Interviewer: Which surface of the target does this nanobody cover?

Designer: It lies across several strands and neighbouring loops of the [ribosomal protein bS18]-alanine N-acetyltransferase from Shewanellaceae, a surface that mixes charged, aliphatic and aromatic side chains.

Interviewer: The target sequence is: MKIEALGQHDAPNMAFIESEAHSHPMSEGALADCFGPLYRCSGLYRDDVLLGFAIVQQIVDEATLFDICVLPSAQGKGLGKLLLEQVIADAQNHGAQVLMLEVRASNMAAIGLYQRLGFTEIGRRKGYYPTIDGREDAVLMDLRLDTAD

The starting nanobody is: QVQLVESGGGLVQPGGSLRLSCAASGFSFSSSPVGVLGWFRQAPGQGLEAVAAIRVLSGKTYYADSVKGRFTISRDNSKNTLYLQMNSLRAEDTAVYYCAAMPRQGAGGPELSDYWGQGTLVTVSS

Predicted starting complex, target first:
Amino acid sequence: MKIEALGQHDAPNMAFIESEAHSHPMSEGALADCFGPLYRCSGLYRDDVLLGFAIVQQIVDEATLFDICVLPSAQGKGLGKLLLEQVIADAQNHGAQVLMLEVRASNMAAIGLYQRLGFTEIGRRKGYYPTIDGREDAVLMDLRLDTAD
Amino acid sequence: QVQLVESGGGLVQPGGSLRLSCAASGFSFSSSPVGVLGWFRQAPGQGLEAVAAIRVLSGKTYYADSVKGRFTISRDNSKNTLYLQMNSLRAEDTAVYYCAAMPRQGAGGPELSDYWGQGTLVTVSS
Repeated sequence: MKIEALGQHDAPNMAFIESEAHSHPMSEGALADCFGPLYRCSGLYRDDVLLGFAIVQQIVDEATLFDICVLPSAQGKGLGKLLLEQVIADAQNHGAQVLMLEVRASNMAAIGLYQRLGFTEIGRRKGYYPTIDGREDAVLMDLRLDTAD
Repeated sequence: QVQLVESGGGLVQPGGSLRLSCAASGFSFSSSPVGVLGWFRQAPGQGLEAVAAIRVLSGKTYYADSVKGRFTISRDNSKNTLYLQMNSLRAEDTAVYYCAAMPRQGAGGPELSDYWGQGTLVTVSS
């Protein structure tokens, strides 16, 4: 397992994983736009095969986990946690004082993982995420990153 | 279709003030899809610098150290407009200033890409 920075040329492979992992995936074009000045993209590889990725947006000292996904065939093996731990470390290394995220209220497993890593709920957006038959709330969470100077 | 249009740039003497405006159409600043609104600048030969940002839900504002105390980001949701009040301008503030809207929803298609204005030039010169 190896975590490396992604480039714009990786957008097609990211789009495949995105479409497999999310019910309402970002398009390849939207993913390609996440290589602009405010974004950092990390990929999780096994034997040169991309299994998952994370996208972090950072504005000054506030980082946001914009997207994280693991190919469904590779889920259930702690790879999401591994990738998230690297995201946290990378945000600290880039001077973030907080790492924020939004997650579907129905995603109890992800919320549980985030809580175990120290994230706390700070709010909700009512009806933020589309579903097949309607909309559901987003749960907003943050992790305070204790950076000494 | 989303559009961001900046205005209010121009030539100003050091110590002067300008107010930049960014009018949005095709989405609402108060809607769920928009997470962060910001002002960015690029001086000749330099990379893009985040100047100021406002998180839509919380209203929290963020400023680059170089502009703290001199610049103020604000918005008027009824006019769907973002503002940057720039006071005590310095020569190093000379740049093309861009308005941007960054949706927080990662999944959901092309309409959720970051949106950028065309830019407005601010020149601070004696």

How should I read the results?

Designer: All structures and binding outcomes here are computed, and none has been measured. Numbering is sequential along each chain, with no antibody scheme. Substitutions are always in the binder, made on the parent sequence, meaning the best design so far.

Interviewer: Tell me if S32D+Q105S+L112V compromises binding.

Designer: It doesn't; predicted binding strengthens, and this becomes the parent sequence. Leu112 has no steady partner, whereas Val112 rests against the target's hydrophobic Met26 and Phe66. Binder positions 32 and 105 lose backbone hydrogen bonds to target Arg125 and Tyr128. The pose also shifts, so no single substitution can take the credit.

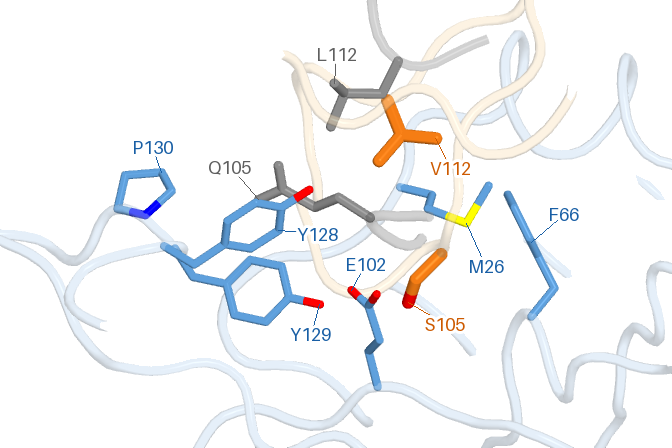
Q105S+L112V near target Met26, Phe66 and Tyr128, with old side chains gray, new ones orange and target residues blue. In every panel, a dashed line is a polar contact in that particular model; the text goes by what most predictions agree on, which may be fewer bonds.

Interviewer: Does Y62D+R104Y bind less or more avidly than the parent sequence?

Designer: Far less avidly, by prediction, with no reliable placement. In the parent sequence, Tyr62 contacts target Val60, while binder Arg104 forms a salt bridge with target Glu102. Losing that charge pair and putting an acid beside valine could both hurt.

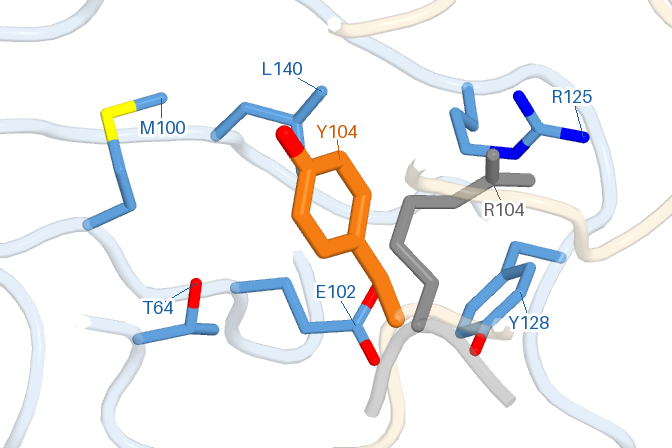
R104Y with target Glu102, Arg125 and Tyr128.

Interviewer: In which direction does L57N+K60N push binding?

Designer: Downward, in the model. Asn57 replaces leucine's contact with target Arg125 by a hydrogen bond. The shorter, neutral Asn60 loses lysine's salt bridge to target Asp61 and its contact with Glu62, which may be the greater cost.

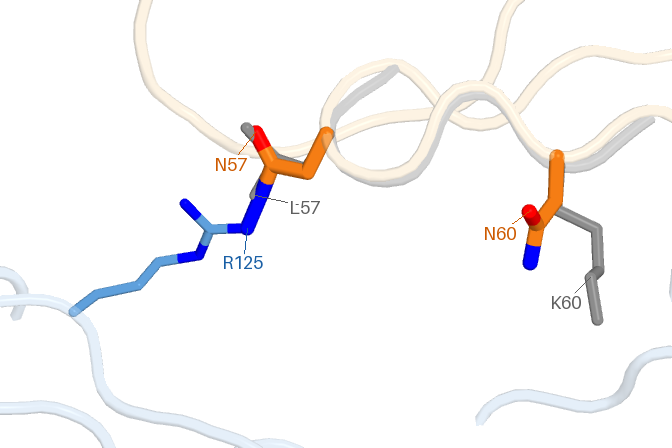
L57N+K60N with target Arg125, the old binder laid onto the new pose.

Interviewer: Is it true that D32F+R55S+R104K would leave binding unaffected?

Designer: No, predicted binding drops sharply, and no dependable complex emerges. In the parent sequence, Arg55 pairs with target Glu62, hydrogen-bonds to Gln57 and Thr64, and lies against Met100. Serine is probably too short for that network, though the other substitutions may contribute.

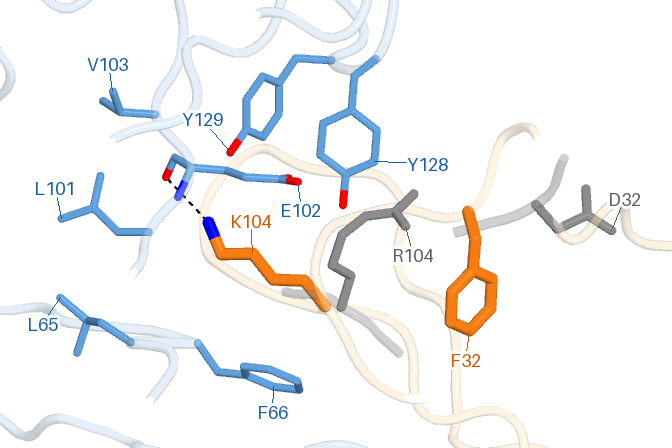
D32F+R104K with target Phe66, Glu102 and Tyr128.

Interviewer: Tell me if R55M+G108I compromises binding.

Designer: Yes, severely in the prediction, leaving the pose uncertain. Methionine keeps much of arginine's length but lacks its charge and hydrogen-bond donors. Isoleucine may also strain the binder's CDR3 loop where glycine allows a turn.

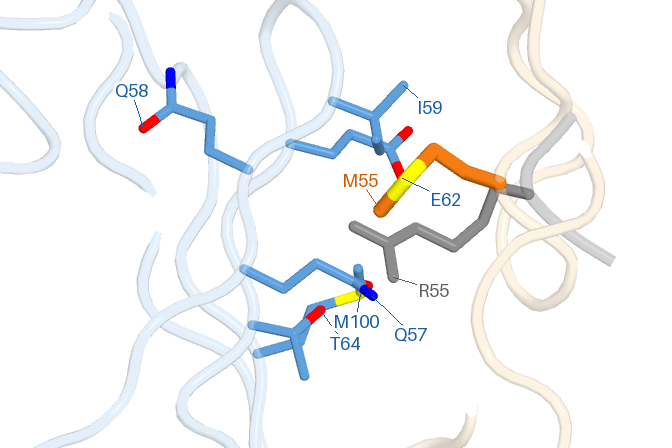
R55M with target Gln57, Glu62, Thr64 and Met100.

Interviewer: Is G106D+G108Y+P110M a less or more avid binder?

Designer: Much less avid, as computed, and it cannot be placed with confidence. Binder Gly106 normally makes a backbone hydrogen bond with target Phe66, and binder Pro110 meets target His24. Replacing two glycines and a proline plausibly disrupts the loop shape behind those contacts.

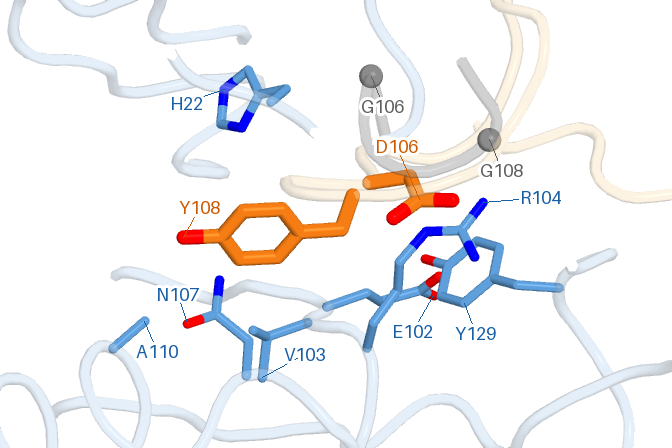
G106D+G108Y laid onto the earlier design's pose, with target His22, Glu102 and Tyr129.

Interviewer: Which way does V36Q+R55K push binding?

Designer: Steeply downward in the prediction, without a trustworthy pose. Lysine keeps the charge but probably cannot reproduce arginine's spread of hydrogen bonds. Glutamine also puts a polar group where binder Val36 meets target Ile59, so either could be responsible.

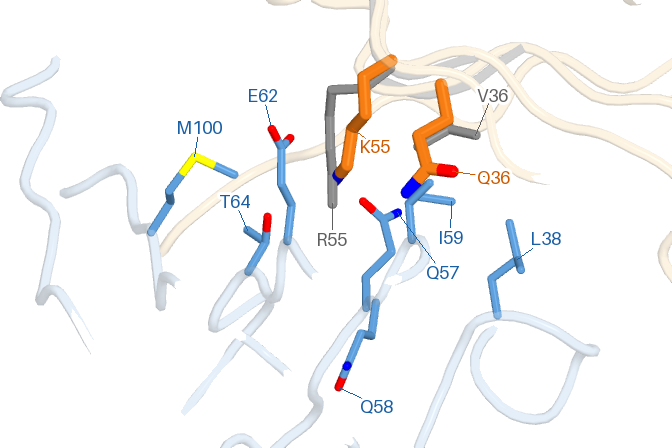
V36Q+R55K laid onto the earlier design's pose, with target Gln57, Ile59 and Glu62.

Interviewer: Would S58N+V112T leave binding unaffected?

Designer: No, binding is expected to drop. Asn58 loses serine's hydrogen bond to target Glu62. Thr112, shaped like valine but more polar, only grazes target Met26 and Ala30 and leaves Phe66. Both losses could matter.

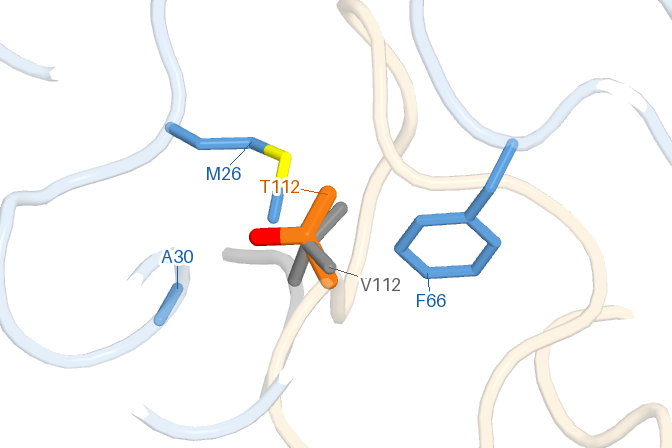
V112T with target Met26, Ala30 and Phe66.

Interviewer: Tell me if R55Y+K60H+S105Y compromises binding.

Designer: Yes, predicted binding suffers greatly, and the placement is unresolved. The mutant removes the binder's salt-bridge partners for target Asp61 and Glu62. Rings with little or no charge probably suit that acidic pair poorly.

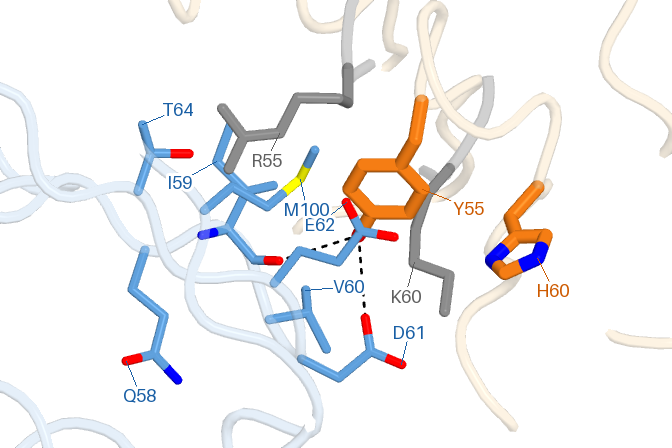
R55Y+K60H with target Asp61, Glu62 and Thr64.

Interviewer: Does P33Y+D114H bind less or more avidly?

Designer: Far more avidly, by prediction, making it the new parent sequence. Where proline only brushes target Tyr128, binder Tyr33 lies against it and hydrogen-bonds to its backbone and to target Arg135. His114 removes a negative charge beside target Asp33, keeps the hydrogen bond to Tyr39, and nestles against both and Phe66. Binder Asp32 also gains a salt bridge to target Arg125. Added contact and relieved repulsion may both help.

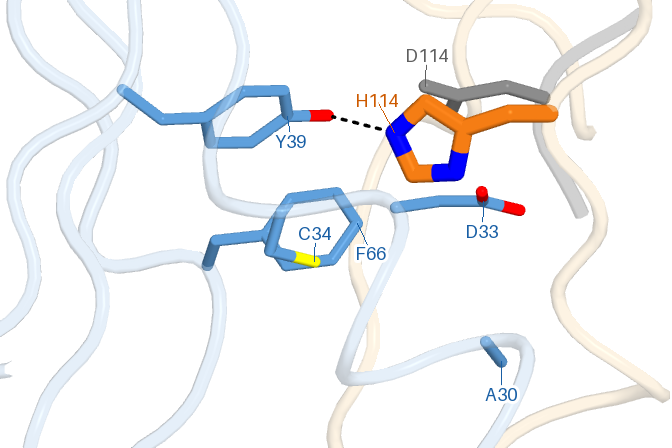
D114H with target Asp33, Tyr39 and Phe66.

Interviewer: In which direction does D32T+Y62E push binding?

Designer: Downward, as modelled. Thr32 loses the salt bridge to target Arg125. The binder's new Glu62 contacts target Ile59 and hydrogen-bonds to the backbone of Val60, but it brings negative charge toward an acidic stretch, which may offset those gains.

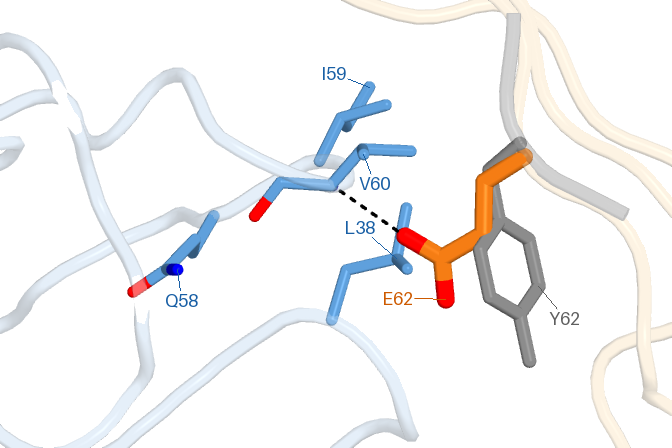
Y62E with target Leu38, Ile59 and Val60.

Interviewer: Is it true that Y62F+A107Q+G109P would leave binding unaffected?

Designer: Yes, predicted binding is essentially unaffected, and the parent sequence stays. Phe62 keeps a ring against target Val60, Gln107 hydrogen-bonds to target Glu18, His22 and Asp67, and Pro109 meets target Tyr128. Hydrogen bonds to target Gln57, Phe66 and Tyr128 disappear, so gains and losses may cancel.

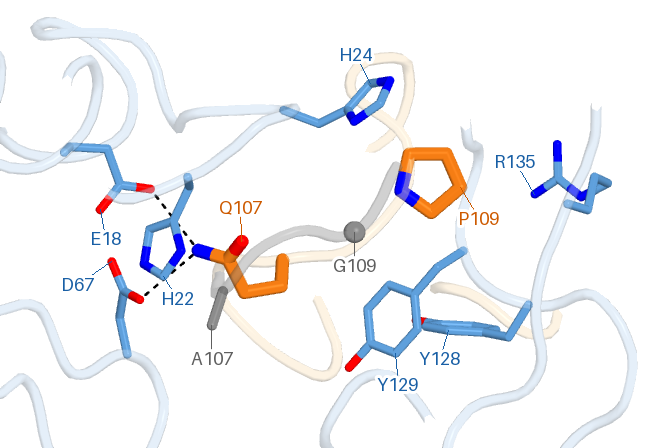
A107Q+G109P with target Glu18, His22, Asp67 and Tyr128.

Interviewer: Tell me if S105T+G108S compromises binding.

Designer: No, modelled binding is about the same, so neither is carried forward. Thr105 trades a hydrogen bond to the backbone of target Phe66 for contact with Glu102. Ser108 loses a backbone hydrogen bond to the target's Arg104. Small side chains appear tolerable here.

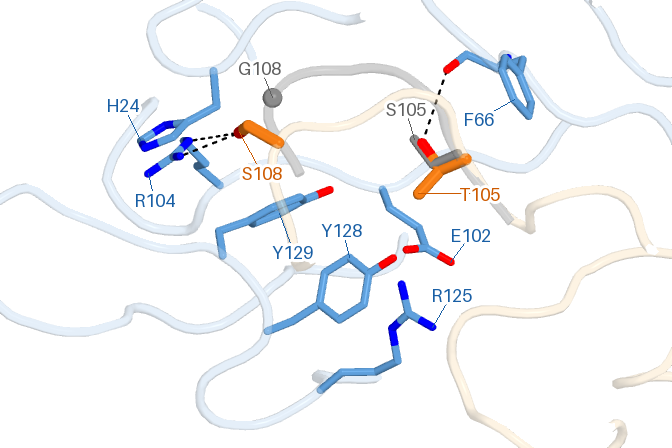
S105T+G108S with target Phe66, Glu102, Arg104 and Tyr129.

Interviewer: Does D32G+V112F bind less or more avidly?

Designer: About equally avidly in the prediction, and the parent sequence is retained. Gly32 gives up the salt bridge to target Arg125, suggesting that it is dispensable. Binder position 112 now has no steady partner, whether valine or phenylalanine.

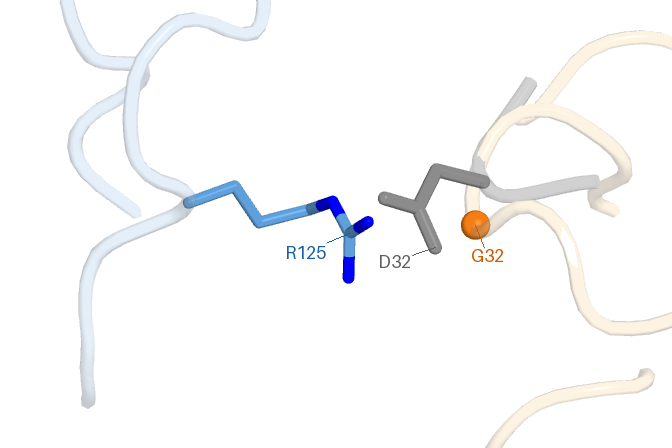
D32G with target Arg125.

Interviewer: Which way does R55L+S105T push binding?

Designer: Downward, by prediction. Leu55 still touches target Ile59 and Glu62 but makes none of arginine's polar bonds, and Thr105 loses the bond to target Phe66. Since Thr105 is tolerated in an earlier mutant, losing binder Arg55 is the likelier cause.

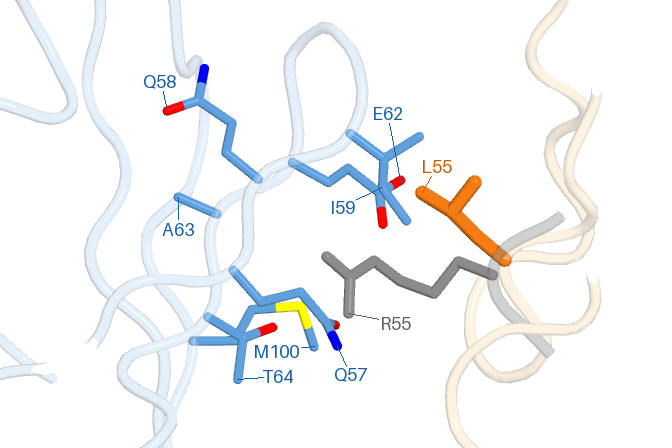
R55L with target Gln57, Ile59, Glu62 and Thr64.

Interviewer: Would Y33F+S105R+H114R leave binding unaffected?

Designer: No, computed binding falls a long way. Lacking the hydroxyl, Phe33 loses its hold on target Tyr128 and Arg135. Arg114 bonds to the backbone of target Asp33 but abandons Tyr39 and Phe66. Arg105 adds contact with target Met26 and Phe66, yet neighbouring binder Gly106 loses its backbone bond, perhaps through crowding.

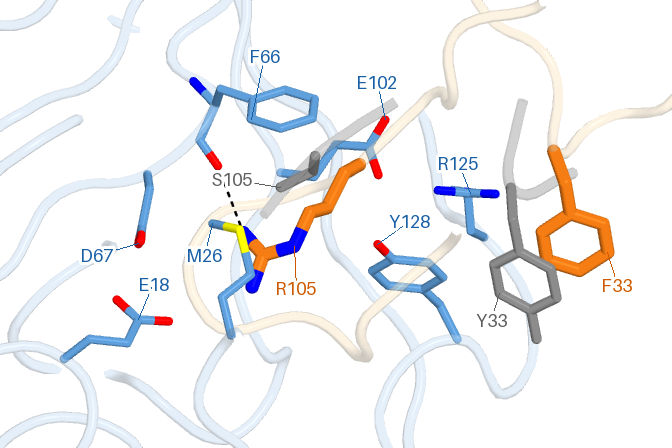
Y33F+S105R with target Met26, Phe66, Arg125 and Tyr128.

Interviewer: Tell me if K60N+T61W+S105I compromises binding.

Designer: Yes, it is predicted to weaken. Asn60 again forfeits the salt bridge to target Asp61, and Trp61, despite its size, only skims target Ile59 and Val60. Ile105 exchanges the hydrogen bond to target Phe66 for contact with Glu102 and Tyr128. Extra bulk apparently fails to compensate.

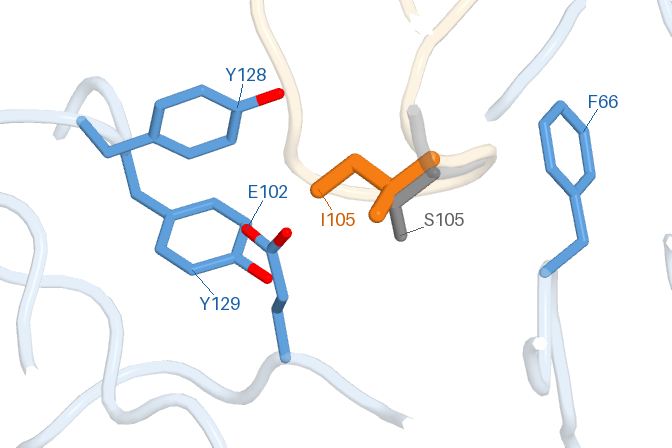
S105I with target Phe66, Glu102, Tyr128 and Tyr129.

Interviewer: Does L37I+P110N bind less or more avidly?

Designer: More avidly, as predicted, and it becomes the parent sequence. The contacts don't explain this: neither new residue steadily touches the target, and of the old pair only Pro110 even grazes it, at target Tyr128. A change in loop shape or flexibility is possible.

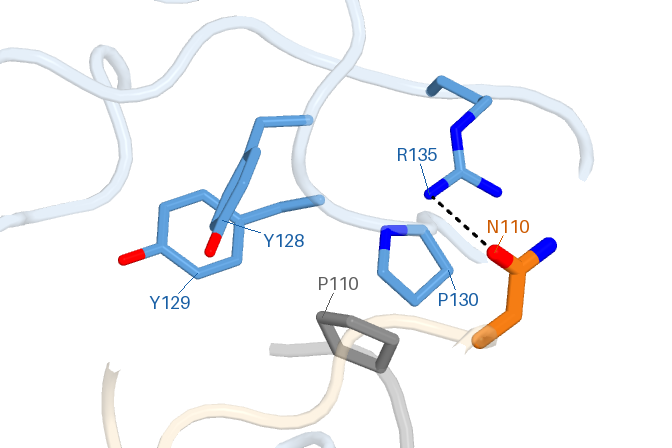
P110N with target Tyr128, Tyr129, Pro130 and Arg135.

Interviewer: Which design is best overall?

Designer: The one carrying S32D+P33Y+L37I+Q105S+P110N+L112V+D114H, which has a confidently modelled interface and far better predicted binding than the start. Its sequence is: QVQLVESGGGLVQPGGSLRLSCAASGFSFSSDYVGVIGWFRQAPGQGLEAVAAIRVLSGKTYYADSVKGRFTISRDNSKNTLYLQMNSLRAEDTAVYYCAAMPRSGAGGNEVSHYWGQGTLVTVSS

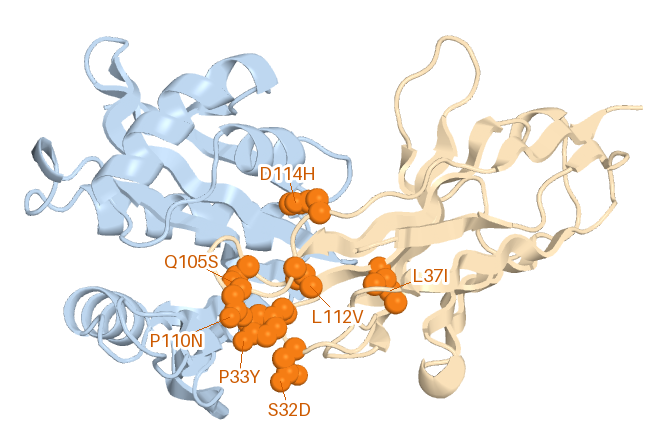
The whole final complex, with the target pale blue, the binder pale orange and side chains that differ from the start as orange spheres.

Interviewer: What does this target want from a binder?

Designer: Every mutant combines substitutions, so individual preferences are inferences. In CDR2, the predictions favor Arg55 and Lys60 against target Glu62 and Asp61, with Ser58 adding a hydrogen bond. They favor an aromatic ring at binder position 62 beside target Val60, while binder Val36 and Phe40 cover the hydrophobic Ile59 and Leu38 of the target.

In CDR1, they favor Tyr33, whose ring and hydroxyl suit target Tyr128 and Arg135. In CDR3, they favor His114 beside target Asp33 and Tyr39, Arg104 paired with target Glu102, and small residues at 105, 106 and 108, which probably let the backbone approach target Phe66. Binder positions 32 and 112 look more forgiving.

The predictions argue against replacing the binder's Arg55 or Lys60, placing acids at its positions 62 or 114, or loading its glycines at 106 and 108 with bulky side chains.